# How a nanobody meets the ThsB TIR-like domain

A short strand, the helices beside it and a stretch of loop form the surface this nanobody covers, a mix of aromatic, aliphatic and polar side chains. The target is the Thoeris protein ThsB TIR-like domain-containing protein from an unclassified Methanosphaera.

Target sequence: MTNETKNIYISYNHTDKYFKDKLNKIIGEKYKITSSPQEYSIKNNINRYFEQLENNSEDIVIVLIGTDTYKSKNVDWEIEYGLSHDSCIIGLCLPTNDDYRKKTVNPSKLPIKLVNNLYSGYASYFDWTDNIEDLEEYIDISYNQKMNKHAIMF

Starting nanobody: DVQLVESGGGLVQPGGSLRLSCAASGFTLSRYSGGWFRQAPGKEREFIGAIFRQQDIYFYAVSEWGRFTISRDNSKNTLYLQMNSLRPEDTAVYYCAAGKSNGNFLVKEYDYWGQGTLVTVSS

A model of the two together, with the target as the first chain:
């Protein structure tokens, strides 16, 4: 059997918590889900937060791309540590983002390490869907595509 | 026979516009990521933009944001590149490409390539 349950880390800006919880409900029976702690927890114990990031064993980081995600320091750190762990990086554009309606990607509104890895083909980008079969397909495609590529750390 | 054929290149003045076409035959273009690249003399092939195979999301290189627009006409099996506000630095051979990988800038991830069309931007 080659089927292993993949560990997924959901990286998100605090204003997008609704979608983090929703994604967990959609895929949480199929994958082992962890996510960014609440913002107050990070601020209250930043050293513990970085220790947890450094020691994570995630296979995949899904970055929820809301309106303000590109400004979020915790998202930047979570991508950086995911790349250092050779994790698959997936941007998932939220319906609250103008890019979702436009079906386009504004690279100036994405976290920079995500952009650089999209350009290299290491990372993947999709629009949000509620359909679990679509989400599973996107995860499989992204994980397989990154296997022959190198993460861009900058 | 699988083929991509670019057309629409030529000489244009700075500030001008050109529309390049890329006609596909022997395969259905909409089942692939469709991309545009260019190569100036002595330089590596450079990514311009693409329509990602999954969900048909349009993605552009940061340097080209706002000036170039990719479109696809599925009934004609044709990919387009609209280039506006052209500069002498845009002088290059322009290539279209199609690949099964999703959302990729890498030349090696594209399976099919056209022969190129020359765009010269000169006063």

Every structure and outcome here is a model's prediction, and none has been checked by experiment. Each round mutates the parent, meaning the best design so far, and compares the variant with it. Residues are numbered sequentially along each chain, without an antibody numbering scheme, and all mutations are in the binder.

## CDR2 along the target's strand and loop

What happens with tyrosine in place of Gln55 and methionine in place of Ile57? Predicted binding is greatly reduced. In the parent, Gln55 hydrogen-bonds to the target's Tyr138 and Asp127 backbone, while Ile57 rests against target Thr104 and the strand from Tyr125 to Asp127. The variant has no reliable docked position. Tyrosine may be unable to reproduce the glutamine's bonds, but either mutation could be responsible.

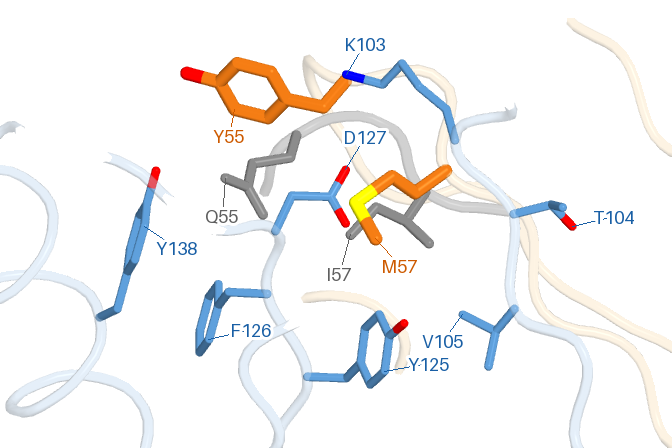
Tyrosine in place of Gln55 and methionine in place of Ile57, overlaid on the parent's pose, with old side chains gray, new ones orange and target residues, including Asp127 and Tyr138, blue. In every panel, a dashed line is a polar contact in that particular model; the text follows the consensus of the predictions, so the two can differ.

How does aspartate in place of Tyr58 fare? It is predicted to weaken binding sharply. Tyr58 pairs its backbone with those of target Lys103 and Val105, and also bonds through its backbone to target Thr104. Aspartate could in principle do the same, yet the model cannot place this variant with confidence. The contacts do not explain the loss.

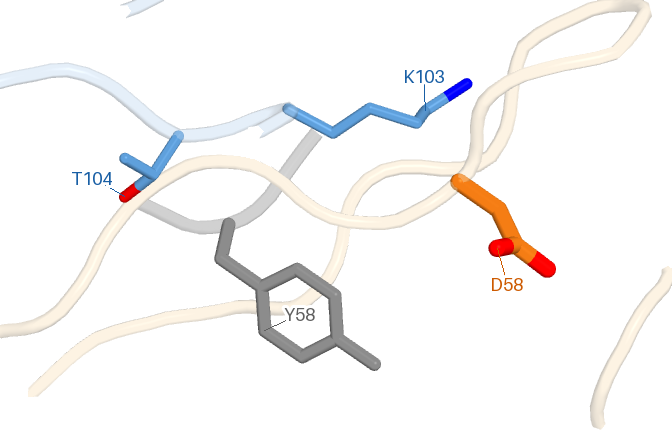
Aspartate in place of Tyr58, overlaid on the parent's pose beside target Lys103 and Thr104.

What about tyrosine in place of Phe59, with asparagine in place of Lys108? The pair underperforms badly in silico. Phe59 sits against the target's Val105, Leu118 and Tyr119, whereas Lys108, in CDR3, makes no lasting contact. An added hydroxyl may be costly on that greasy patch, though the variant's placement is too uncertain to show this and neither mutation is tested alone.

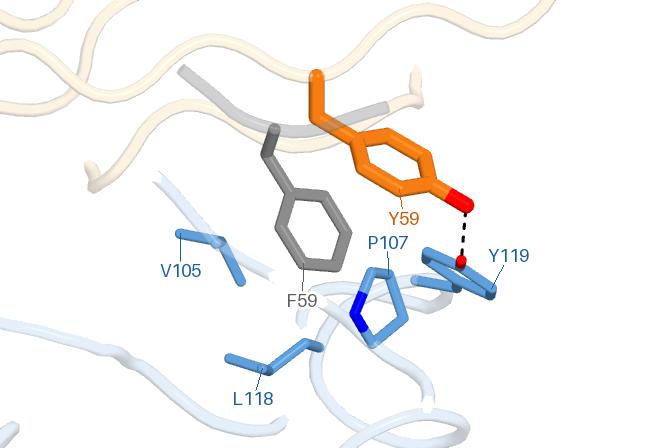
Tyrosine in place of Phe59, with target Val105, Pro107, Leu118 and Tyr119.

What comes of phenylalanine in place of Tyr58 and tyrosine in place of Gly103? Together they are expected to hurt a great deal, and no dependable complex emerges. Position 58, which bonds through its backbone, loses only a hydroxyl. Gly103, which just grazes target Leu118, gains a whole ring, so crowding in CDR3 is a plausible but unproven cause.

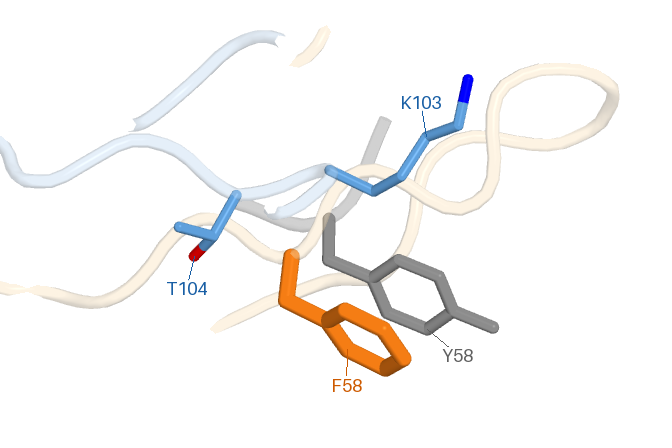
Phenylalanine in place of Tyr58, next to target Lys103 and Thr104.

And lysine in place of Tyr58, with tyrosine in place of Ser101? Predicted binding is improved, and this variant becomes the parent. Lys58 keeps the backbone pairing with target Lys103 and Val105, though the bond to target Thr104 drops out here. Tyr101 lies against target Gln145, which serine hardly reaches, and the binder's Gln54 picks up contact with target Tyr138. The added packing may help, but the credit belongs to the pair.

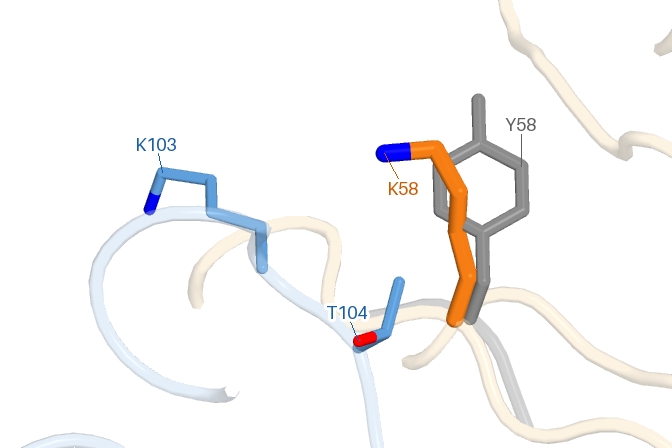
Lysine in place of Tyr58, next to target Lys103 and Thr104.

## Around the target's Tyr138

How does the new parent respond to tyrosine in place of Gln55 and isoleucine in place of Tyr101? Predicted binding falls steeply. The mutations remove both the amide that bonds to target Asp127 and Tyr138 and the ring that meets target Gln145. With no trustworthy pose for the variant, the two losses cannot be weighed separately.

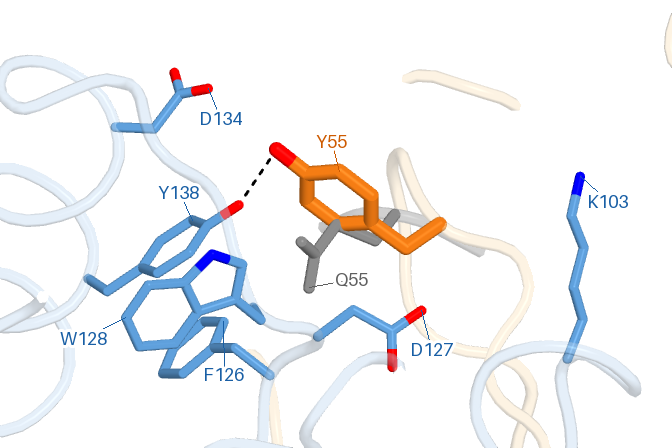
Tyrosine in place of Gln55, among target Phe126, Asp127, Trp128 and Tyr138.

What if the round uses asparagine in place of Gln55 and serine in place of Tyr101? This is also predicted to weaken binding severely, leaving the docking unresolved. The starting design docks with serine at 101, so suspicion falls on position 55. Asparagine keeps the amide but is one carbon shorter, perhaps too short to bridge the target's Asp127 backbone and Tyr138.

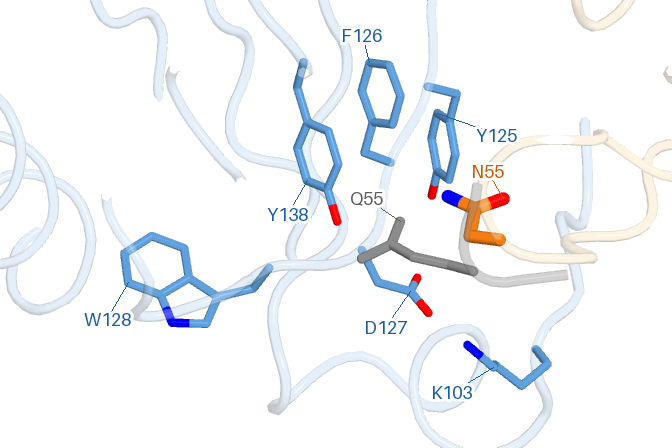
Asparagine in place of Gln55, among target Phe126, Asp127, Trp128 and Tyr138.

Where do isoleucine in place of Gln54 and glutamate in place of Lys108 lead? The variant far outperforms the parent in silico, and both mutations are carried forward. Ile54 touches the same target rings as glutamine, Phe126 and Tyr138, and a nonpolar side chain may suit them better. Position 108 has no persistent contact before or after, although reversing its charge could favor an approach to target Lys149. The contacts alone do not account for so large a gain.

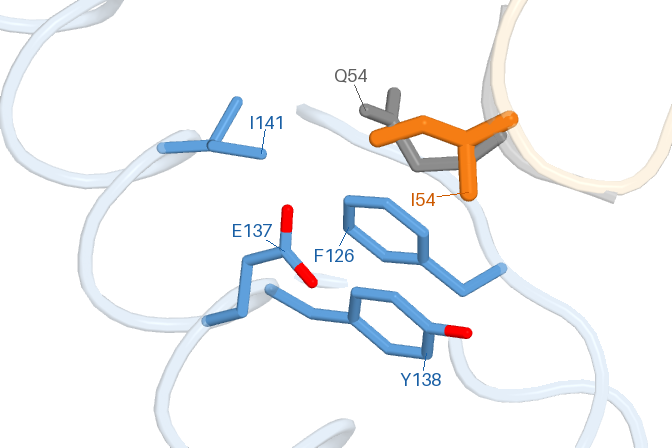
Isoleucine in place of Gln54, with target Phe126, Tyr138 and Ile141.

## CDR3, the strand and the target's Lys149

What is the effect of valine in place of Gly103 and lysine in place of Glu109? The combination is expected to hurt. Val103 gains contact with target Ser124 and a backbone hydrogen bond to target Gln145, while the binder's Asn102 loses its own bond to that residue. At 109, a salt bridge to target Lys149 gives way to neighboring positive charges. Either a shifted CDR3 or repulsion could be the cost.

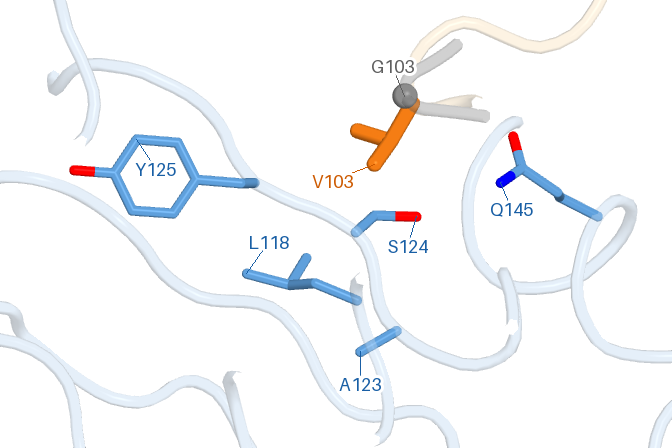
Valine in place of Gly103, near target Leu118, Ser124 and Gln145.

How do asparagine in place of Ile57 and aspartate in place of Leu106 compare with the parent? They underperform by a wide margin in silico. Asn57 hydrogen-bonds to target Asp127 and touches target Val105 and Tyr125, but gives up isoleucine's packing against target Phe126. Asp106 loses leucine's contact with target Ser120 and only brushes target Lys149. The new polar bond apparently cannot repay the nonpolar contact lost across these sites.

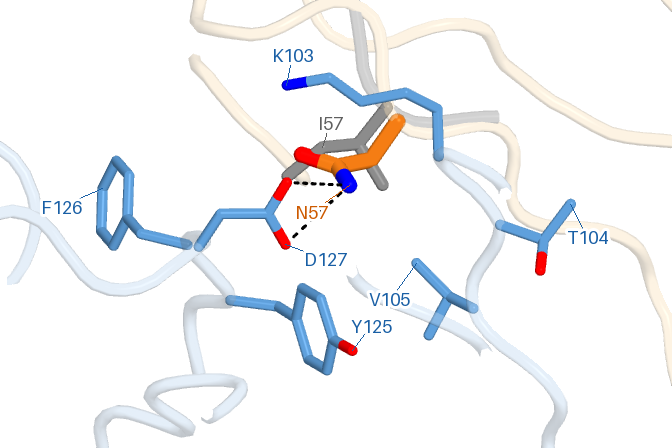
Asparagine in place of Ile57, beside target Val105, Tyr125, Phe126 and Asp127.

What follows from alanine in place of Asn102 and lysine in place of Glu109? Predicted binding is essentially unchanged, so the parent stays. Alanine preserves the backbone bond to target Gln145, while Lys109 loses the salt bridge to target Lys149. Other shifts may cancel out: the binder's Gly103 gains a backbone pairing with target Tyr125 as its Tyr101 leaves target Gln145. Since Lys109 is tolerated here, Val103 looks the likelier problem in the earlier pairing.

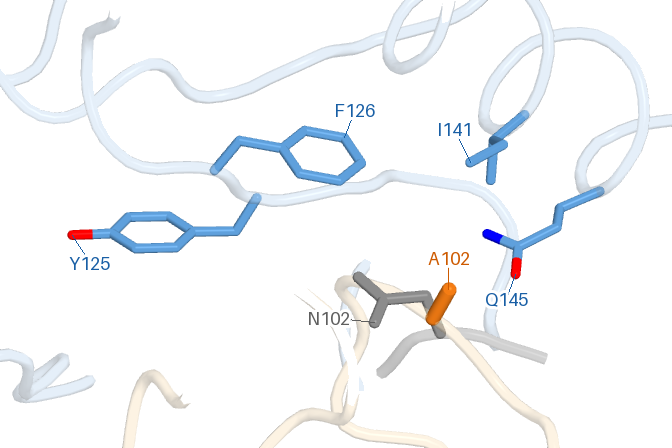
Alanine in place of Asn102, with target Phe126, Ile141 and Gln145.

What do valine in place of Asn104 and tyrosine in place of Glu109 bring? They are predicted to strengthen binding, and both join the parent. Position 104 stays peripheral, trading faint contact with target Gly121 and Lys149 for faint contact with target Gln145. Tyr109 replaces the salt bridge with packing against target Lys149, and the binder's Phe52 now meets target Tyr125. An aromatic ring can suit lysine's long, positively tipped chain, though this round does not isolate that effect.

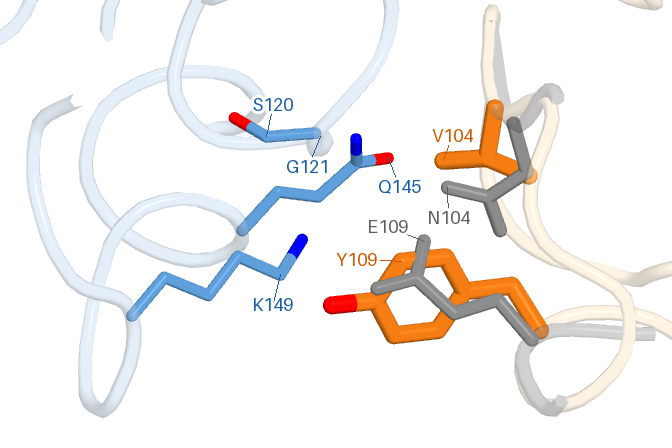
Tyrosine in place of Glu109 and valine in place of Asn104, near target Gly121, Gln145 and Lys149.

## The target's aromatic residues and their neighbors

What happens with tyrosine in place of Ile54 and asparagine in place of Phe59? Predicted binding is heavily reduced. In the parent, Ile54 lies against target Phe126 and Tyr138, and Phe59 covers target Val105, Pro107, Leu118 and Tyr119. The variant finds no convincing bound arrangement. A small amide probably covers that patch poorly, and tyrosine may be too bulky at 54.

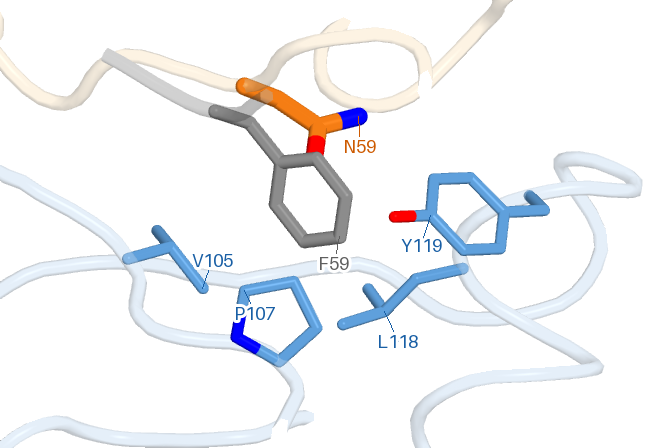
Asparagine in place of Phe59, with target Val105, Pro107, Leu118 and Tyr119.

How does isoleucine in place of Gly103 do on its own? It is predicted to weaken binding. Where glycine merely skims target Leu118, isoleucine presses against target Ser124 and Tyr125. However, backbone hydrogen bonds disappear between binder Lys58 and target Thr104, and between binder Asn102 and target Gln145. The extra bulk seems to buy local contact by disturbing the fit elsewhere.

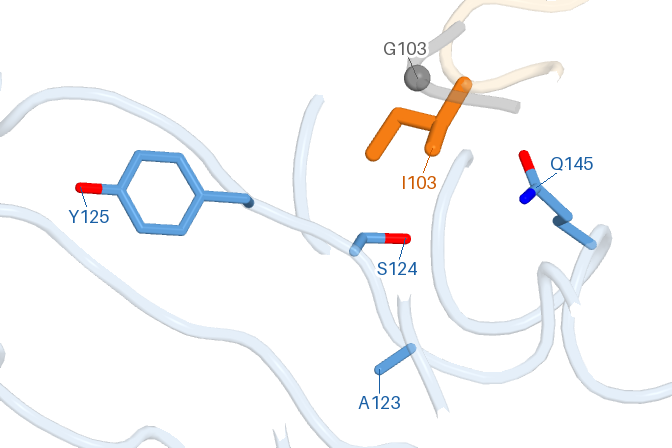
Isoleucine in place of Gly103, near target Ser124, Tyr125 and Gln145.

And what of arginine in place of Phe52? This mutation is expected to help, and it is kept. Phenylalanine leans on target Tyr125, whereas arginine hydrogen-bonds to that residue's backbone and lies against target Phe126. Its long chain and hydrogen-donating tip plausibly suit a strand offering both rings and backbone oxygens. Nearby, binder Asn102 gains contacts with target Ser124 and Phe126, and binder Phe59 shifts from target Tyr119 to Tyr125. Target Gln145 loses its packing with binder Tyr101 and its bond to the backbone of binder Asn102.

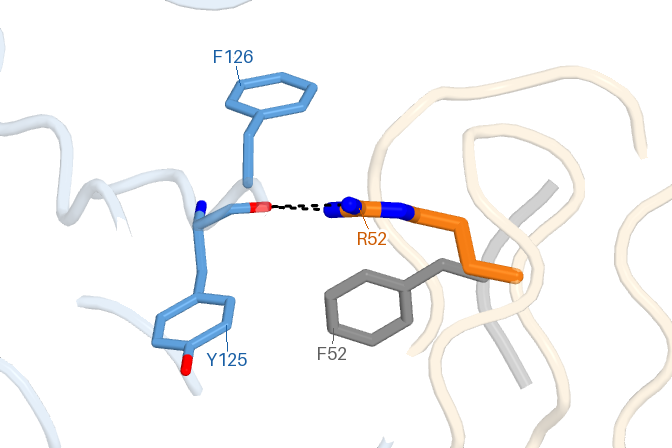
Arginine in place of Phe52, beside target Tyr125 and Phe126.

## The interface as a whole

The Arg52 variant is the best of the series and far outperforms the starting nanobody in silico. It also carries Ile54, Lys58, Tyr101, Val104, Glu108 and Tyr109, and its interface is modelled with confidence.

Final nanobody: DVQLVESGGGLVQPGGSLRLSCAASGFTLSRYSGGWFRQAPGKEREFIGAIRRIQDIKFYAVSEWGRFTISRDNSKNTLYLQMNSLRPEDTAVYYCAAGKYNGVFLVEYYDYWGQGTLVTVSS

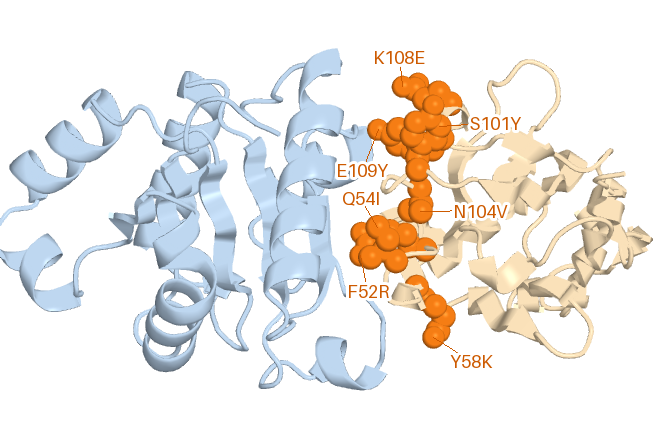
The whole final complex, with the target pale blue, the binder pale orange and side chains that differ from the start as orange spheres.

The predictions favor a binder whose CDR2 combines hydrogen bonds with nonpolar packing along the target's strand. That means arginine at 52 to reach the backbone of target Tyr125, glutamine at 55 to link target Asp127 and Tyr138, and isoleucines at 54 and 57 against target Phe126. Position 58 pairs with the target's loop through its backbone, yet its side chain matters: lysine and tyrosine are accommodated, while aspartate is strongly disfavored.

The target's patch around Val105, Pro107, Leu118 and Tyr119 is covered by the binder's hydrophobic Phe59, Val62, Trp65 and Phe105, of which only Phe59 is varied here. In CDR3, the favored design keeps glycine at 103 and leucine at 106, and carries tyrosine at 109 beside Glu108, which forms the salt bridge to target Lys149 in the final model.

Besides aspartate at 58, the clearest thing to avoid is bulk at 103, even when it adds contact. The predictions also argue against tyrosine or asparagine at 55 and more polar side chains at 57, 59 and 106, although those warnings rest on paired mutations.